# Mutations in a minibinder designed against an Amycolatopsis STAS domain

The starting design is a 79-residue helical minibinder that sits against a largely helical patch of its target, a STAS domain-containing protein from Amycolatopsis. All structures are predictions, and every verdict on binding is computed from their interfaces rather than measured.

Target sequence: MSTTTEPHDRGSRPAEFEAAGEVVRVRAPGDHLDARTAGQLVAPVAAAPPGATVVVDLSAVTHLSLEAAGTLMTLTRHCQAEGRTLRVAASDSARRKLALLGLDAVLPLQPPD

Starting binder sequence: MSAEEEVRRAIRQILREADSPDDFARRLRRYLRRRLRARPGSFDLLEILFGLEPEYYKRFGPPPHEYREAMDEVFDELD

Folding the sequences together gives this model.
């Protein structure tokens, strides 16, 4: 009976997900986060591997619109429903604005870094 | 009455009393500055503001002042 050996499967998950504590960073595209640019975060967050922690990196954001805050809430709710861990790394100014909106208790905020 | 209902009613009243979009923004900023100082972060302010968008347009009409951009300016000036 002949032995069949499969070659390396390039469709498999990339090896970088084997590191201790898989983390995927999704960086905001600039220093302003509005409805359009917050919408650009949706696909990368959704594409993160199951079980990975996704960090939405807003550390460079100095201006955050109300609609962008709503998008962050939507992303958070979707990740919670899918069992995906989401963190939001935000500057002091962005965290202050989110706190004024009442969102600091429900968004998974962390300082930059 | 919940804090969310209290704040929503207060903002709706400000909308009814305001003479113009600029007057509404000015009155709203003054109210929020006082209210959030007293008890910050106890209600979903974003939901309240977006929920009032139809009443804003009924009162002041559509363009040139989009409601959500006006509210961004209010929040940009709270600090």
């Amino acid at each position: 009976m002949s032995t069949t050996t499969e070659p390396h499967d390039r469709g498999s998950r990339p090896a970088e997900f084997e590191a201790a504590g898989e983390v995927v960073r999704v960086r905001a595209p600039g220093d302003h986060l509005d409805a359009r640019t917050a919408g650009q975060l949706v696909a990368p967050v959704a594409a993160a591997p199951p079980g990975a922690t996704v960090v939405v990196d807003l550390s460079a954001v100095t201006h955050l619109s109300l609609e962008a805050a709503g998008t962050l809430m939507t992303l958070t709710r979707h990740c919670q429903a899918e069992g995906r861990t989401l963190r939001v790394a935000a500057s002091d100014s962005a965290r202050r604005k989110l706190a004024l909106l009442g969102l600091d208790a429900v968004l998974p905020l962390q300082p930059p870094d | 009455m919940s804090a969310e209902e209290e704040v929503r009613r207060a903002i709706r009243q400000i909308l009814r009393e305001a003479d113009s979009p600029d007057d509404f923004a000015r009155r709203l900023r003054r109210y929020l500055r006082r209210r959030l100082r007293a008890r910050p972060g106890s209600f979903d302010l974003l939901e309240i503001l977006f929920g009032l968008e139809p009443e804003y347009y009924k009162r002041f009409g559509p363009p040139p002042h989009e409601y959500r951009e006006a509210m961004d300016e209010v929040f940009d000036e709270l600090d």

Binder helix 3 lays L45 against target L101, with a hydrogen bond between their backbones, and L46 and F50 cover target L66, E67 and A69. From binder helix 4, M71 and F75 meet target L66, and F75 also reaches L101. Binder D72 rests on target S65 and hydrogen-bonds to the backbone of L66. Salt bridges join binder R68 to target E67 and binder D76 to target K97, while L36 in binder helix 2 touches target L100.

Mutations always refer to the binder. Each variant is built on and compared with the baseline, the best design up to that point.

## 1. F50→W/F75→M

Predicted binding is sharply reduced by F50→W/F75→M, and the baseline stands. Both phenylalanines lie against target L66, with F50 also reaching E67 and F75 reaching L101. The variant cannot be placed reliably on the target. A bulkier ring at 50 or a flexible chain at 75 may disturb the fit around L66, but their effects cannot be separated.

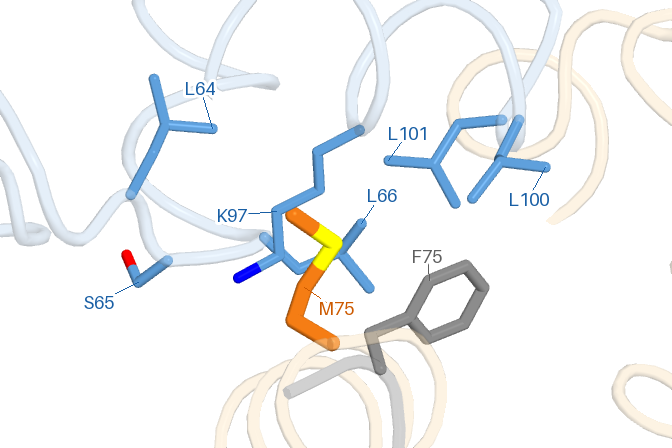
F75→M near target L66, K97, L100 and L101, with the old side chain in gray, the new one in orange and target residues in blue. Throughout, dashed lines are the polar contacts of just the one model drawn; the text counts only contacts that most of the models share.

## 2. L45→I

L45→I, in helix 3, is predicted to be harmful and is not kept. Like leucine, isoleucine touches target L101 and forms the backbone hydrogen bond to it, so the contacts do not explain the result. Isoleucine branches closer to the backbone, which could strain the local fit.

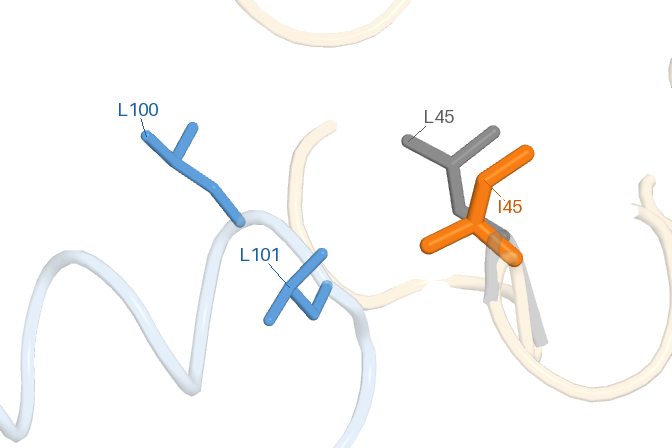
L45→I beside target L100 and L101.

## 3. S42→G/R68→F

With S42→G/R68→F, computed binding goes up, and the variant becomes the baseline. Loop position 42 has no consistent contact with the target in either form. In helix 4, phenylalanine gives up the salt bridge that R68 made to target E67 but still lies against that residue, and binder D72 gains a salt bridge to target K97. A ring may suit the nonpolar stem of E67, although the glycine could also contribute by changing the loop.

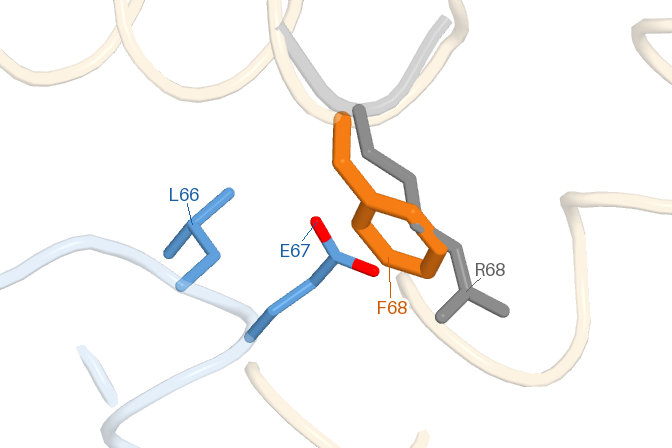
R68→F next to target L66 and E67.

## 4. F50→L

Predicted affinity is lower with F50→L, which is discarded. In this baseline, F50 grazes target L66, E67 and G70, whereas leucine brushes only G70. Binder D72 also loses its packing against target L66, and a new salt bridge from binder E47 to target R77 does not make up the difference. The smaller side chain probably covers too little of this surface.

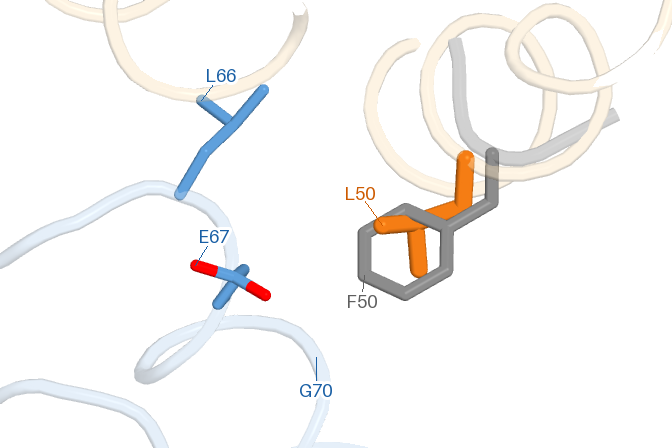
F50→L facing target L66, E67 and G70.

## 5. L49→V/F50→L

L49→V/F50→L brings a steep fall in computed binding and is dropped. Binder L49 lightly touches target L66 and L101, next to F50, and with both shortened the prediction finds no dependable binding mode. The loss exceeds that of F50→L alone, suggesting that valine at 49 adds to the damage, perhaps by leaving the target leucines less well covered.

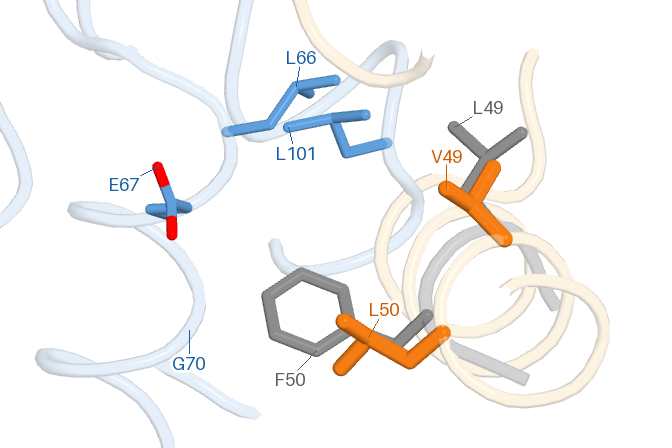
L49→V/F50→L, laid onto the earlier design's pose, with target L66, E67, G70 and L101.

## 6. L45→S/F50→Q/M71→V/F75→L

The combination L45→S/F50→Q/M71→V/F75→L is predicted to be very harmful, so the baseline is retained. All four original side chains touch target L66 or L101, and the variant's position on the target becomes uncertain. Serine and glutamine put polar groups at a hydrophobic patch, a plausible cause, but no single mutation can be blamed.

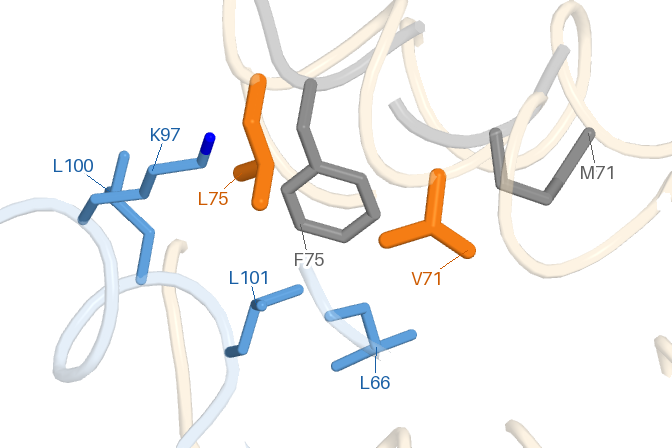
M71→V and F75→L near target L66, K97, L100 and L101.

## 7. F75→L/D79→A

F75→L/D79→A improves predicted binding, and both mutations are carried forward. F75 lay against target L66 and L101, while L75 settles against K97, L100 and L101. At the binder's C-terminus, D79 had no lasting contact, but alanine rests against target R96 and K97. Binder L49 and F68 also gain packing with target L66.

The smaller residues may let the end of helix 4 sit closer to the target, though neither can take the credit alone. Leucine at 75 is evidently acceptable here, which points to the other mutations, or the combination, in variant 6.

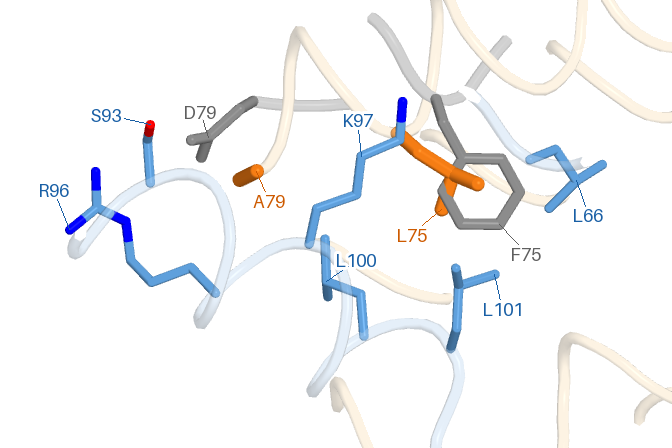
F75→L/D79→A with target L66, R96, K97, L100 and L101.

## 8. L46→F/A79→D

Predicted binding is essentially unchanged by L46→F/A79→D, and the baseline is not replaced. Binder L46 contacts target L66, A69, L101 and L103 and makes a backbone hydrogen bond to L101. Phenylalanine preserves all of this and adds G70. Aspartate at 79 loses target K97 and only skims R96. The site around 46 appears to have room for a ring, but a gain there could be masking a loss at 79.

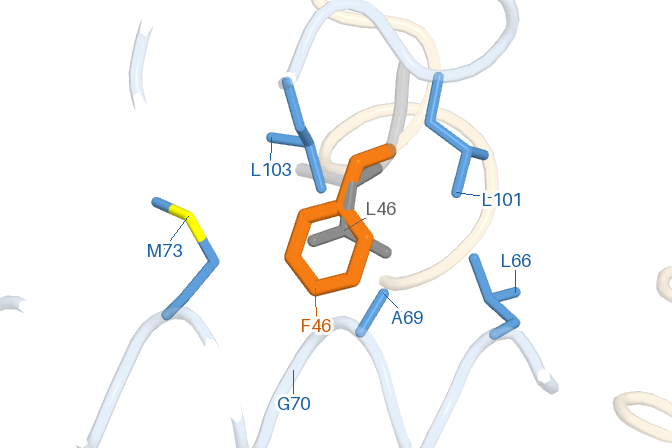
L46→F among target L66, A69, G70, M73, L101 and L103.

## 9. E4→A/M71→V

Computed binding goes down with E4→A/M71→V, and neither mutation is kept. Position 4, in helix 1, stays clear of the target. Valine at 71 contacts target L66 more firmly than methionine did, yet binder L49 and F50 lose their packing against L66, and binder L46 loses its backbone hydrogen bond to target L101. The branched valine may shift helix 3 relative to helix 4, although an effect of E4→A is not excluded.

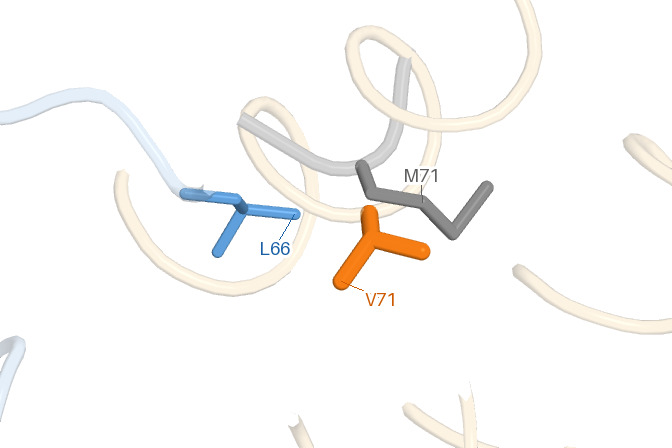
M71→V beside target L66.

## 10. L36→Y

L36→Y is predicted to be helpful and joins the baseline. In the preceding baseline, L36 in helix 2 no longer holds a contact with the target, whereas tyrosine reaches target L100 and lies against it. This single mutation suggests that a longer, aromatic side chain can bridge the gap and extend the hydrophobic interface.

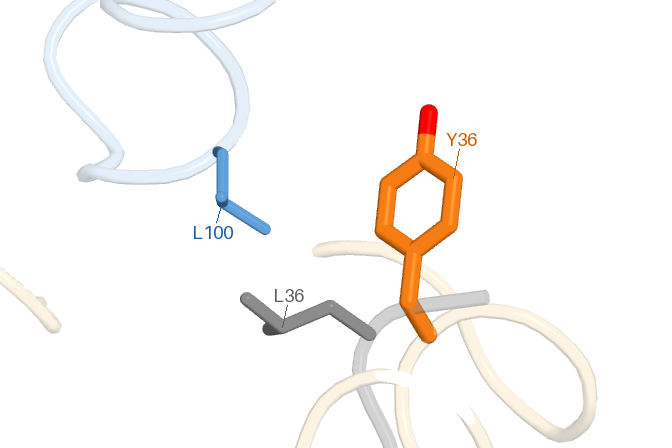
L36→Y and target L100, with the old binder laid onto the new pose.

## 11. L75→A

Predicted affinity is far lower with L75→A, so leucine stays. L75 sits against target K97 and L101, while alanine makes only faint contact with these and L100. The loss spreads to helix 3, where binder L46 comes away from target G70 and M73, and binder L49 from target L66. A methyl group probably leaves a void where a substantial hydrophobic side chain supports the wider interface.

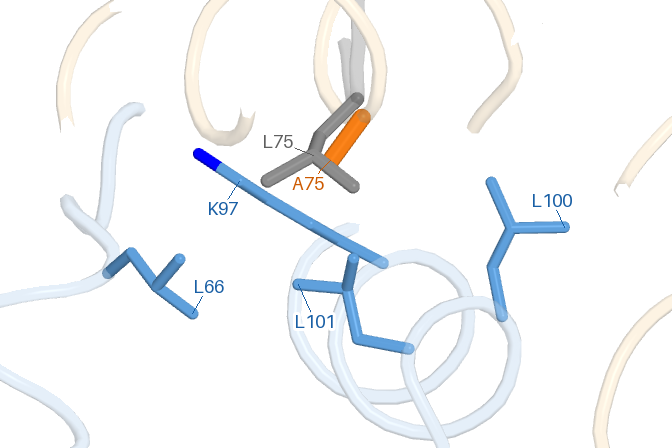
L75→A facing target L66, K97, L100 and L101.

## 12. D19→R/F43→L/H65→S/E66→D

For D19→R/F43→L/H65→S/E66→D, predicted affinity is higher, and all four loop mutations enter the baseline. Binder positions 19, 65 and 66 make no sustained contact with the target before or after. Binder F43 grazes target G102, and leucine brushes L100 and L101 as well. Such marginal contacts do not account for the gain, which might come from loop shape or overall charge and cannot be assigned to one mutation.

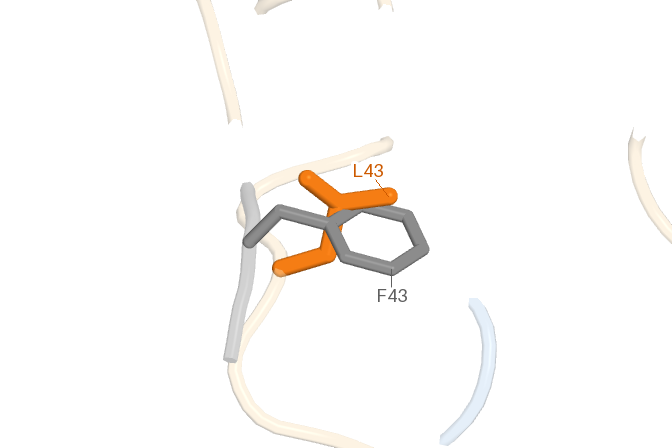
F43→L, with no target residue close enough to be drawn.

## 13. L45→I

On the current baseline, L45→I greatly reduces predicted binding and is rejected. Isoleucine keeps its backbone hydrogen bond to target L101 but loses the side-chain packing. Neighboring binder L46 gains target L66 while losing G70 and its own backbone bond to L101, and binder A79 parts from target K97. Together with variant 2, this suggests that leucine's shape matters at 45, since an equally hydrophobic isomer does worse in both settings.

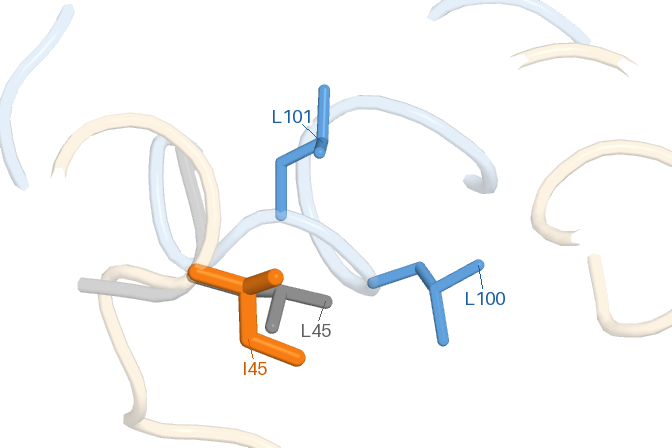
L45→I with target L100 and L101.

## 14. L46→S/D76→Y

L46→S/D76→Y is predicted to be highly harmful and is set aside. In the baseline, L46 nestles among target A69, G70, M73, L101 and L103, and D76 forms a salt bridge with target K97. No credible arrangement of the complex emerges for the variant. Serine is probably too small and polar for the hydrophobic site, and tyrosine removes the charge pairing, so either mutation or both could be responsible.

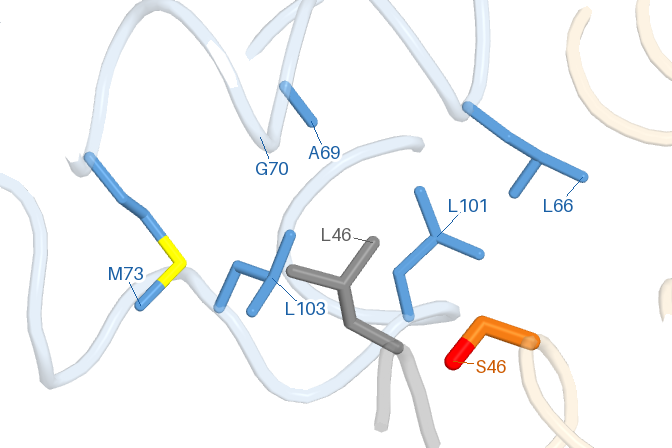
L46→S with target L66, A69, G70, M73, L101 and L103.

## 15. L43→F/A79→D

Under L43→F/A79→D, predicted binding is reduced, and the baseline holds. Position 43 remains peripheral, losing only a light touch on target L100. Aspartate at 79 abandons alanine's contacts with target R96 and K97, despite their complementary charge. Binder L46 shifts from target G70 and M73 toward L66, and binder F50 loses G70. Alanine seems to seat the terminus better, but both mutations are reversions that may contribute, and A79→D carried no net cost alongside L46→F.

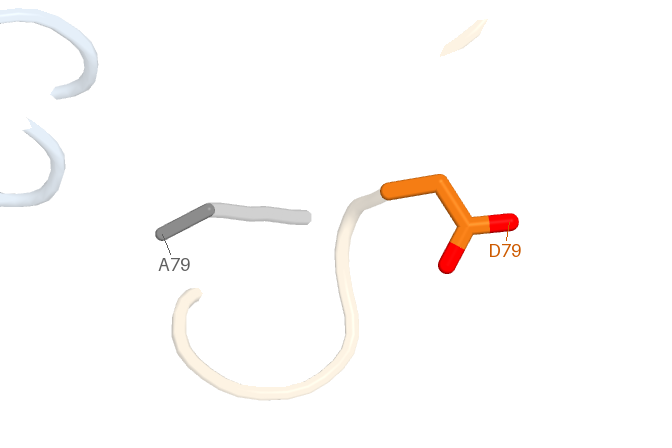
A79→D, with the old binder laid onto the new pose and no target residue close enough to be drawn.

## 16. F50→V

F50→V lowers computed binding and is not adopted. The phenylalanine now lies across target L66, E67 and G70, while valine keeps hold of none of them. Binder L49 and M71 also lose target L66, although binder L46 gains it. As with leucine in variant 4, the smaller side chain apparently cannot span the surface that the ring covers.

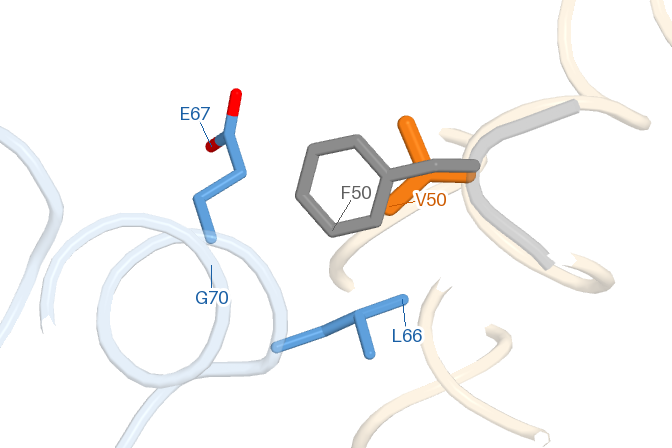
F50→V opposite target L66, E67 and G70.

## 17. L46→E/F68→Y

Computed binding drops heavily with L46→E/F68→Y, leaving the baseline in place. Binder L46 occupies the hydrophobic site around target M73, L101 and L103, and F68 rests against target L66 and E67. The variant yields no trustworthy docked structure. Burying a glutamate among nonpolar residues is the likelier cause, though the added hydroxyl at 68 is not tested separately.

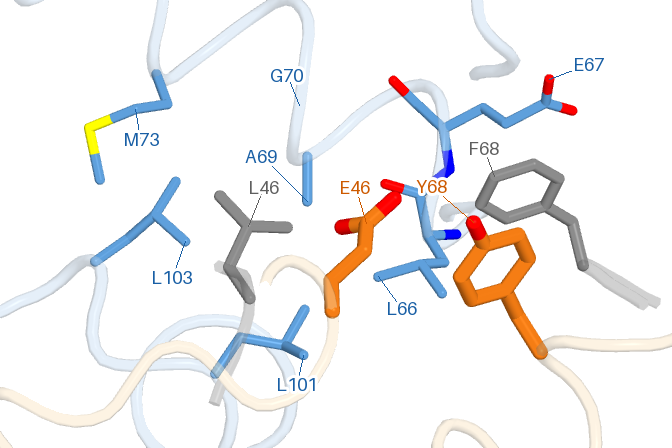
L46→E/F68→Y, laid onto the earlier design's pose, with target L66, E67, A69, G70, M73, L101 and L103.

## Final design

The best design is variant 12, which carries D19→R/L36→Y/S42→G/F43→L/H65→S/E66→D/R68→F/F75→L/D79→A relative to the start. Its predicted binding is greatly improved over the starting design, and its interface is modelled with confidence.

Final binder sequence: MSAEEEVRRAIRQILREARSPDDFARRLRRYLRRRYRARPGGLDLLEILFGLEPEYYKRFGPPPSDYFEAMDEVLDELA

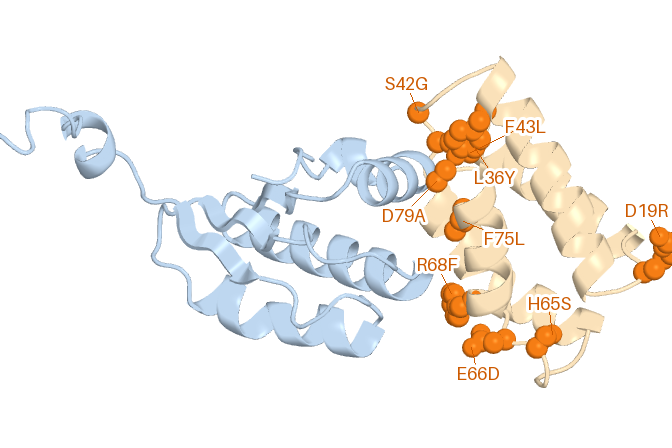
The final complex, with the target in pale blue, the binder in pale orange and side chains that differ from the start as orange spheres.

## What the predictions favor at this target

The predictions favor hydrophobic coverage of target L66, L100 and L101. In binder helix 3, L45 and L46 both form backbone hydrogen bonds to target L101. Position 45 prefers leucine to isoleucine, and 46 suits a large nonpolar residue, leucine or possibly phenylalanine, reaching toward target M73 and L103. Phenylalanine at 50 spans target L66, E67 and G70, with binder L49, F68 and M71 completing the cover of L66.

Around target L100, the favored binder residues are L75, supported by L78, and Y36, which in the final model also hydrogen-bonds to the L100 backbone. Binder D72 and D76 pair with target K97, and D72 bonds to the backbone of target L66. A small alanine at 79 fits against target R96 and K97, although it is never tested alone.

The clearest changes to avoid are isoleucine at 45, leucine or valine at 50, and alanine at 75. Polar or charged residues at 45, 46 and 50, tryptophan at 50, valine at 49 or 71, and loss of the aspartate at 76 also appear unfavorable, though that evidence comes only from combined mutations.